Mutational analysis of a minibinder against a glutathione S-transferase

The target is glutathione S-transferase from Pseudoalteromonas arctica.

Target sequence: MPVSTKVQKVSALIDAELQVWDSLAICEYINDAYLSNAAWPTDSVQRAIARSLSAEMHSSFMALRNEMPMNIRATRKVELSAAAKKDLARIDEIFATQQARYPNAWLFGEFSIADAMYAPVVLRLKTYQISLSTASEHYCQHVLSCPTLQQWIIGSSKETDIVACDEAGVDVI

Starting binder sequence: MDDRKLRLVVEREDGSRTEVEIPVDDLLNSTRFVFVDDDHLVLFLRKPDGSIKVYSVSGKNGKASVF

Modelled complex:
């Protein structure tokens, strides 16, 4: 009788009588209802690409997610599978492509929902000390230089409990 | 002025909930946000003065934070 090992988390935004779930749907709702549609690129072609990249992050990269769990508190070293390396190669392609068009900026110039979806990848790369191509590292440094993200990292590091399933890799130095 | 608040919520299967309230005024004056994976729900809101305010709810430890 399997009873005790299920832990489900339901992530939602509640606005009066409305409940919105799924992180991407929440982003779209906030953008539509409160941000005057400013959280996507204004150009329709770039906006379509931003949505496509956001959907890709939302639905893909399972090996990366599984082998490099979010652990803001730690600096670790991990051996990656071929599938995770393939995920990283795709991430590198995305970041390098967008940096070529928008140098030293967010993925589409100004901050958008696409950055909301991909910033966690940058945090995973930092934890596990994985370097991408030079162009992609410019994006990573742009994200990591954001003062408020740094403030959140510091706050999270002080208060995050250690969960065994989140501890991948080995401590470094 | 809008006094309404949204709630950003993580609910675990055992019925426990962690949430943070987001004033609608913060949303109306903002253009940016970030979401982290299944274990964290995080909003970054860019304020008119250029600063960023963060609302965070963690499913891992059940903590809610505002920065």
């Amino acid at each position: 009788m399997p009873v005790s090992t299920k832990v489900q988390k339901v992530s939602a935004l509640i606005d009066a009588e409305l409940q919105v779930w799924d992180s991407l749907a929440i982003c779209e709702y906030i953008n539509d209802a409160y941000l005057s549609n400013a959280a996507w690129p204004t150009d329709s072609v770039q906006r379509a690409i931003a949505r496509s990249l956001s959907a890709e992050m939302h639905s893909s990269f399972m090996a990366l997610r599984n082998e490099m769990p979010m652990n803001i508190r730690a600096t670790r070293k991990v051996e990656l599978s071929a599938a995770a390396k393939k995920d990283l190669a795709r991430i590198d392609e995305i970041f390098a492509t967008q940096q070529a068009r928008y140098p030293n900026a967010w993925l589409f110039g100004e901050f958008s929902i696409a950055d909301a979806m991909y910033a966690p990848v940058v945090l995973r790369l930092k934890t596990y000390q994985i370097s991408l191509s030079t162009a992609s590292e410019h994006y990573c440094q742009h994200v990591l230089s954001c003062p408020t993200l740094q403030q959140w990292i510091i706050g999270s590091s002080k208060e995050t409990d250690i969960v065994a399933c989140d501890e991948a890799g080995v401590d470094v130095i | 002025m809008d006094d309404r608040k949204l709630r950003l919520v993580v609910e675990r299967e055992d019925g426990s909930r962690t949430e943070v309230e987001i004033p609608v005024d913060d949303l109306l004056n903002s253009t940016r946000f970030v979401f982290v994976d299944d274990d964290h729900l995080v909003l970054f809101l860019r304020k008119p003065d250029g600063s960023i305010k963060v609302y965070s709810v963690s499913g891992k430890n059940g903590k809610a934070s505002v920065f």

All structures and binding effects are predictions from computer-generated interfaces, not measurements.

Given R4V, V9A and E11Q, the model expects diminished binding relative to the parent sequence, the best design so far. On the binder's first strand, A9 keeps a backbone hydrogen bond to target A12 but loses valine's contact with target I14. Binder Q11 gains a backbone bond to target V10, which apparently does not compensate.

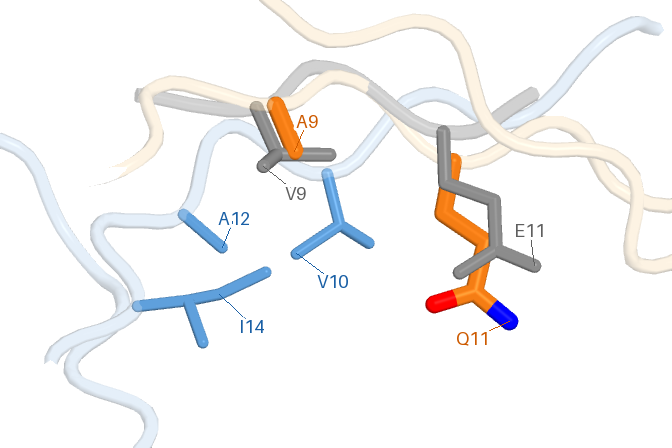
E11Q and V9A near target V10, A12 and I14, with old side chains in gray, new ones in orange and target residues in blue. Here and below, any dashes link polar atoms that lie close in one sampled model; the text goes by what most predictions agree on, which may be fewer bonds.

Should L6F, E11A and V34N be made, recognition of the target is predicted to deteriorate. Binder F6 loses leucine's contact with target Y34, and on the third strand N34 only grazes target F111 and A116, where valine rested. A polar amide probably suits this hydrophobic patch poorly.

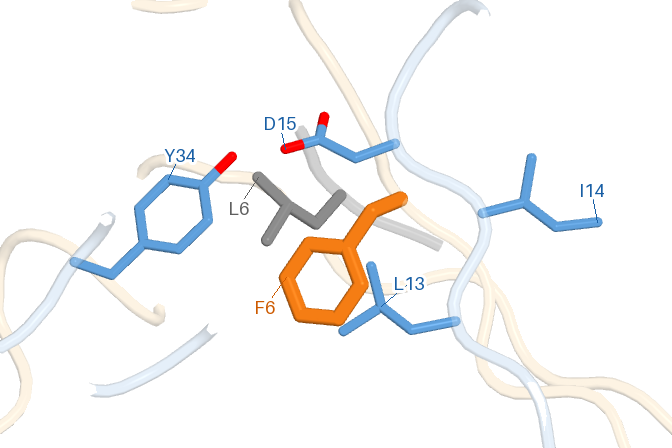
L6F beside target L13, I14, D15 and Y34.

By the model's reckoning, the L41I, V42Y, V54E mutant binds about as well as the parent sequence, which is retained. Binder residue 41 moves from target S11 to S23 and I26. Binder Y42 still lies against target W152, while E54 largely withdraws from it, so gains and losses may cancel.

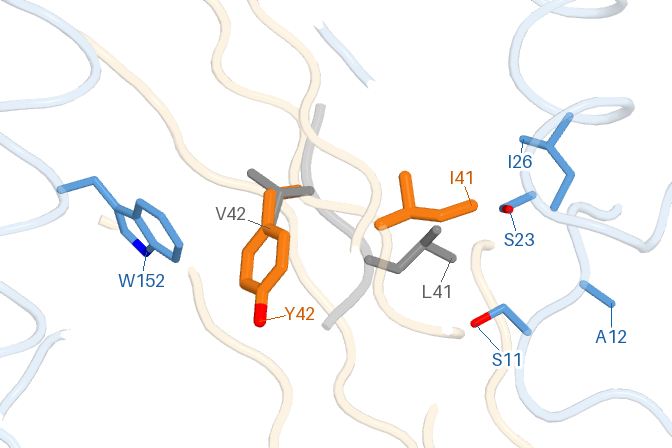
L41I and V42Y with target S11, S23, I26 and W152.

For the L6F, L41E, F67R mutant, we expect weaker binding than the parent sequence's. Binder F6 keeps leucine's partners, and E41 gains a salt bridge to target K9. However, R67 meets target I162 instead of W152 and G155, and losing the aromatic contact may outweigh the new charge pair.

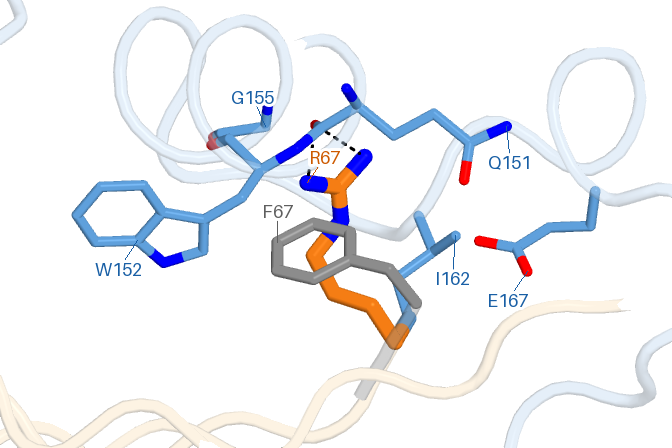
F67R with target W152, G155 and I162.

The prediction for L6V, S30A and V34F is a large improvement, and this mutant becomes the parent sequence. Binder V6 and A30 have the same partners as their predecessors. Binder F34 trades target F111 and A116 for A119, P120 and L149. The ring plausibly fills the nonpolar space between these helices better than valine, although its effect is not isolated.

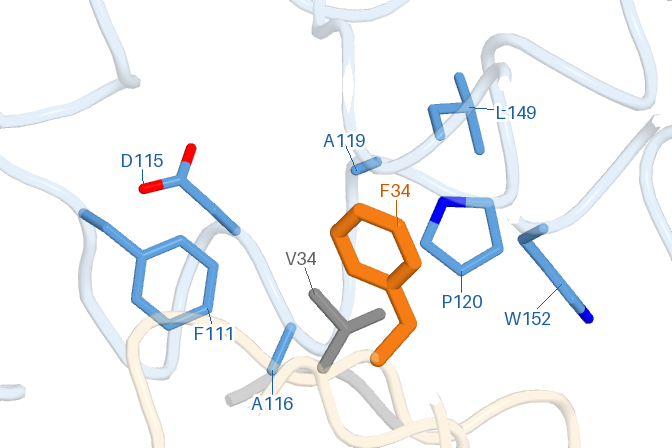
V34F among target F111, A116, A119, P120 and L149.

With R32Y and I52M, the binder likely ranks above the parent sequence, and both mutations are carried forward. Like arginine, Y32 lies against target W106, F111 and C146, but it adds hydrogen bonds to target T148 and the L149 backbone. Binder M52 keeps target T148 and adds P147, while losing a backbone bond to Q151. Either mutation could supply the gain.

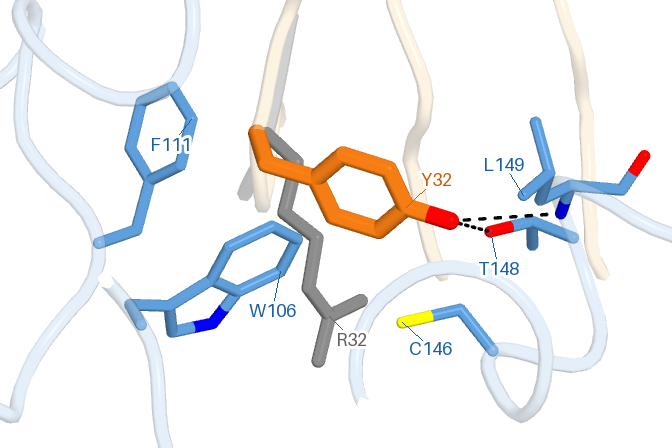
R32Y with target W106, F111, C146, T148 and L149.

Given V6L and D37E, the model expects diminished binding. Binder L6 touches the same residues as valine. In the loop after the third strand, D37 pairs with both target R65 and R124, whereas E37 bridges only to R124, suggesting that the shorter acid fits the two arginines better.

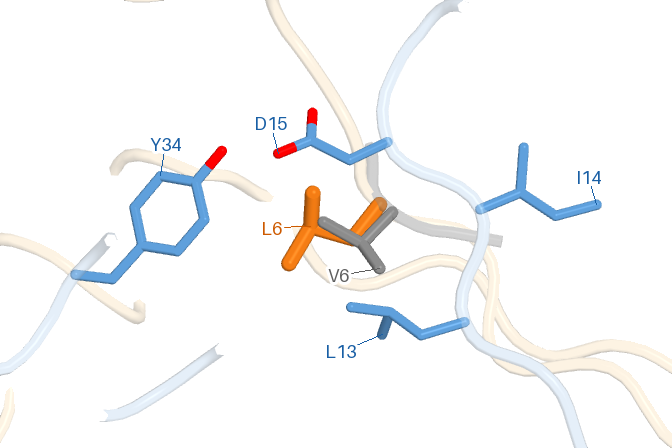
V6L beside target L13, I14, D15 and Y34.

Should Y32E and D37Q be made, predicted recognition deteriorates. Binder E32 loses tyrosine's hydrogen bonds and its contact with target C146, and the uncharged Q37 forms neither arginine salt bridge. The missing charge is a plausible cause, though the two effects are not separated.

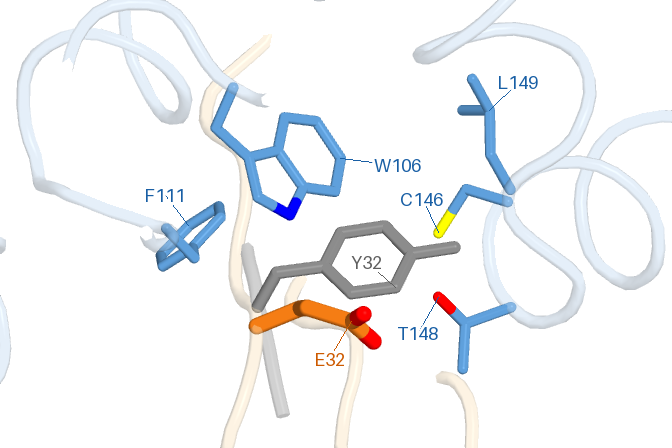
Y32E with target W106, F111, C146, T148 and L149.

By the model's reckoning, the Y32E, F33V, D37Q mutant is a far weaker binder than the parent sequence. It differs from the previous mutant only by F33V, which points to that mutation for the additional loss. Binder F33 spans target C27, L35, F111 and A116, while the smaller valine merely brushes F111, and the binder shifts on the target.

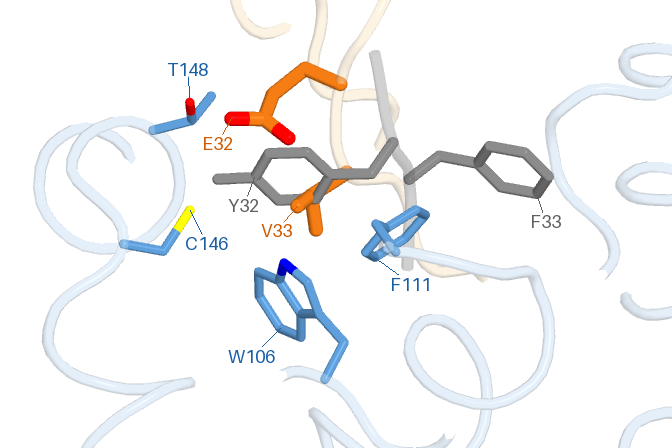
F33V and Y32E near target W106, F111, C146 and T148, with the old binder superimposed on the new pose.

For the Y32E, R46H mutant, we expect binding on par with the parent sequence, which stays in place. Here E32 keeps tyrosine's packing partners and the hydrogen bond to target T148, and binder H46 also settles against T148. Tyrosine thus appears replaceable, although histidine may be offsetting a loss.

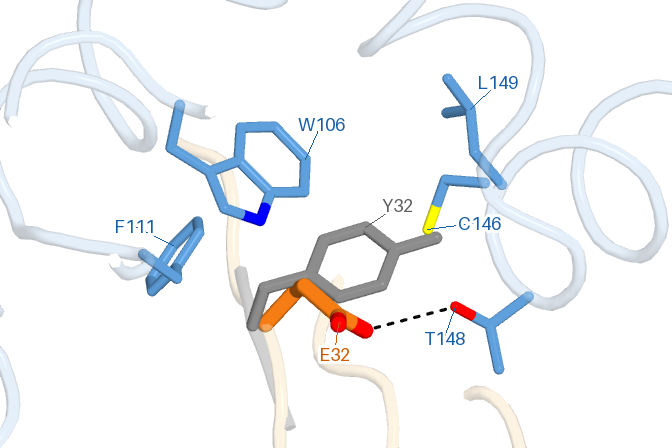
Y32E near target W106, F111, C146, T148 and L149.

The prediction for Y32R, F44L and G59A is a setback. Binder R32 lacks the hydrogen bonds to target T148 and L149, and A59 loses glycine's backbone bond to target Q8. Binder L44 still touches target T148, L149 and W152, so the lost polar bonds are the most visible candidates for the decline.

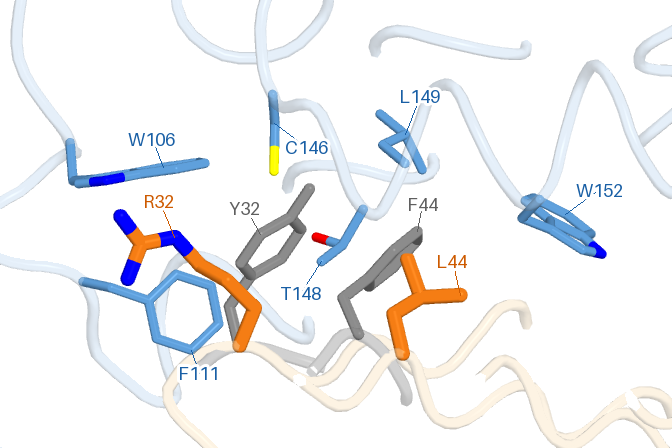
Y32R and F44L with target W106, F111, T148, L149 and W152.

With L27M and V54I, the binder likely ranks below the parent sequence. Binder M27 adds target I30, and I54 exchanges target T148 for Q151 while keeping W152. These local changes do not explain the result, but binder Y32 also loses its hydrogen bonds, which may contribute.

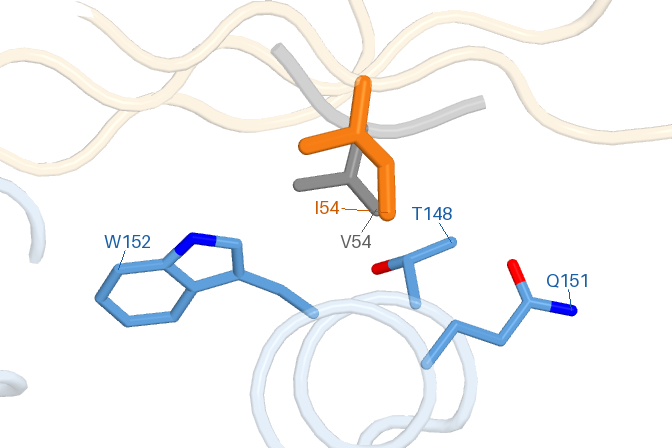
V54I beside target T148, Q151 and W152.

Given D37E and N61G, the model expects diminished binding. Binder position 61 makes no lasting target contact with either residue. Binder E37 again keeps the salt bridge to target R124 and loses R65, supporting the inference that the length of this acid matters.

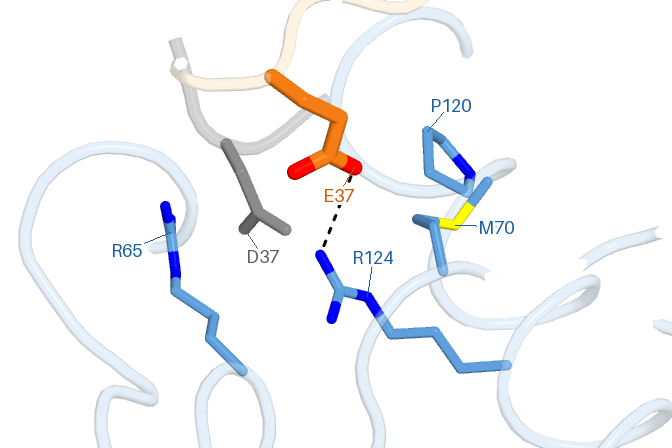
D37E with target R65, M70, P120 and R124.

Should Y32E, F33V and V36F be made, recognition is expected to deteriorate. Binder E32 retains only the bond to target T148, and V33 scarcely reaches the patch that phenylalanine covered. Binder F36 adds target L123 and W152 to M70 and P120, but this extra hydrophobic contact seems insufficient to compensate.

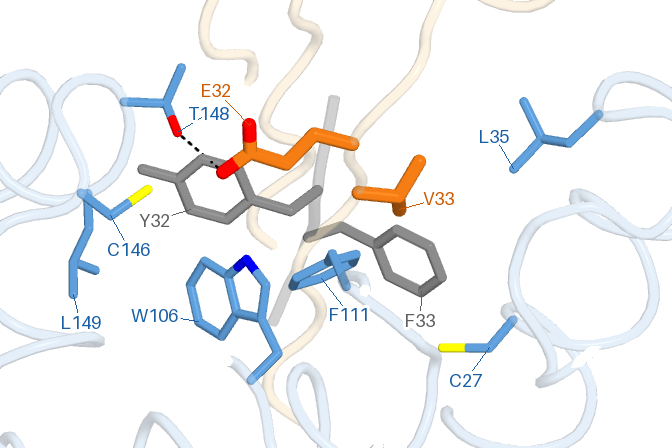
Y32E and F33V with target C27, L35, W106, F111 and T148.

By the model's reckoning, the F33V, V54I, S56E mutant binds far more weakly than the parent sequence. Binder V33 again gives up most of phenylalanine's contacts, I54 moves from target T148 to Q151, and binder Y32 loses its hydrogen bonds. A new bond from binder E56 to target W152 evidently does not make up for this.

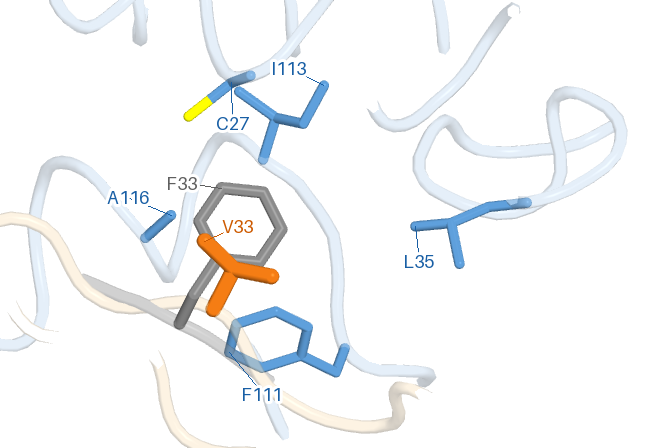
F33V among target C27, L35, F111, I113 and A116.

For the E19R, F67M mutant, we expect far weaker binding than the parent sequence's. Binder M67 keeps target W152 and G155 but loses S156, E159 and the backbone bond to Q151. Binder position 19 has no stable target contact, so the missing ring is the likelier cause, although the charge reversal could act indirectly.

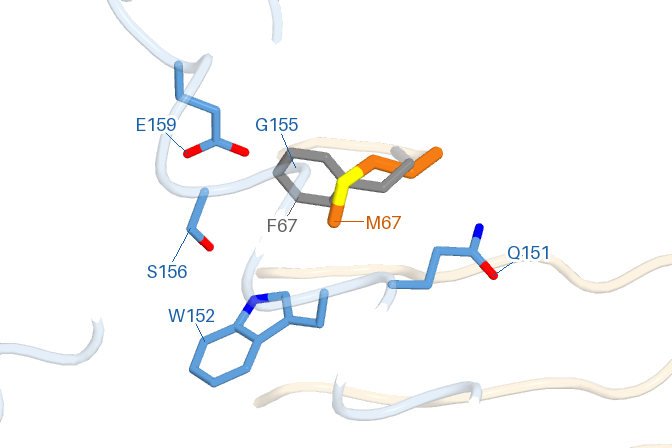
F67M beside target Q151, W152, G155, S156 and E159.

The prediction for R12I, D38A and K60G is a large setback. Binder position 12 remains peripheral, but A38 loses the hydrogen bond to target S23, G60 loses the salt bridge to target D166, and the binder changes position. These polar loop contacts may together help to hold its orientation.

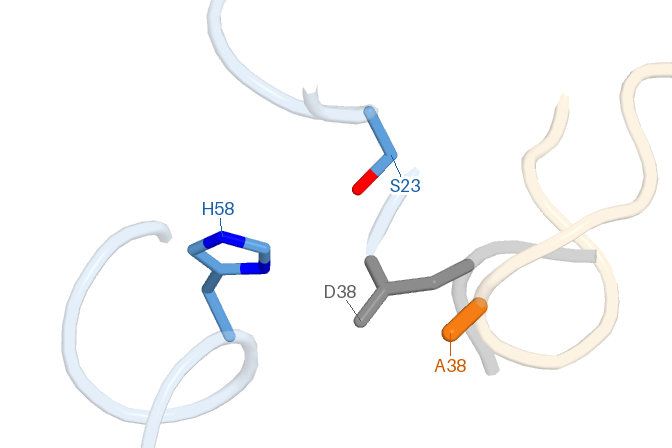
D38A near target S23 and H58.

The best design overall is the sixth mutant, which carries L6V, S30A, R32Y, V34F and I52M relative to the start. It is predicted to bind far better than the starting binder, and its interface is modelled with confidence.

Final binder sequence: MDDRKVRLVVEREDGSRTEVEIPVDDLLNATYFFFVDDDHLVLFLRKPDGSMKVYSVSGKNGKASVF

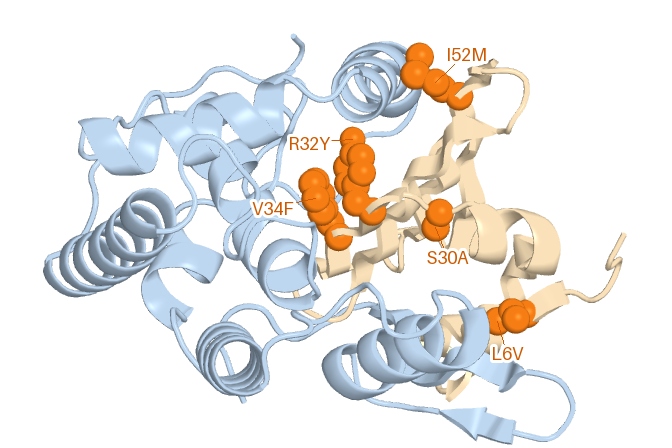
The final complex, with the target in pale blue, the binder in pale orange and side chains that differ from the start as orange spheres.

The predictions favor a binder with an aromatic third strand: F33 against target C27, L35, F111 and A116, F34 against target A119, P120 and L149, and F35 against target S23, I26 and C27. Binder position 32 appears best served by a side chain that both packs and hydrogen-bonds to target T148, as tyrosine does. Binder F44, M52, V54 and F67 provide nonpolar cover for the target helix around W152, while the first strand pairs with the target's backbone. In the loops, the predictions favor a short acid at 37 for target R65 and R124, a hydrogen-bonding residue at 38 for target S23, and a positive charge at 60 for target D166.

The clearest change to avoid is shrinking binder F33 to valine. Replacing F67, lengthening or neutralizing D37, placing asparagine at 34 and stripping the side chains from D38 and K60 are also disfavored, although each is seen only alongside other mutations.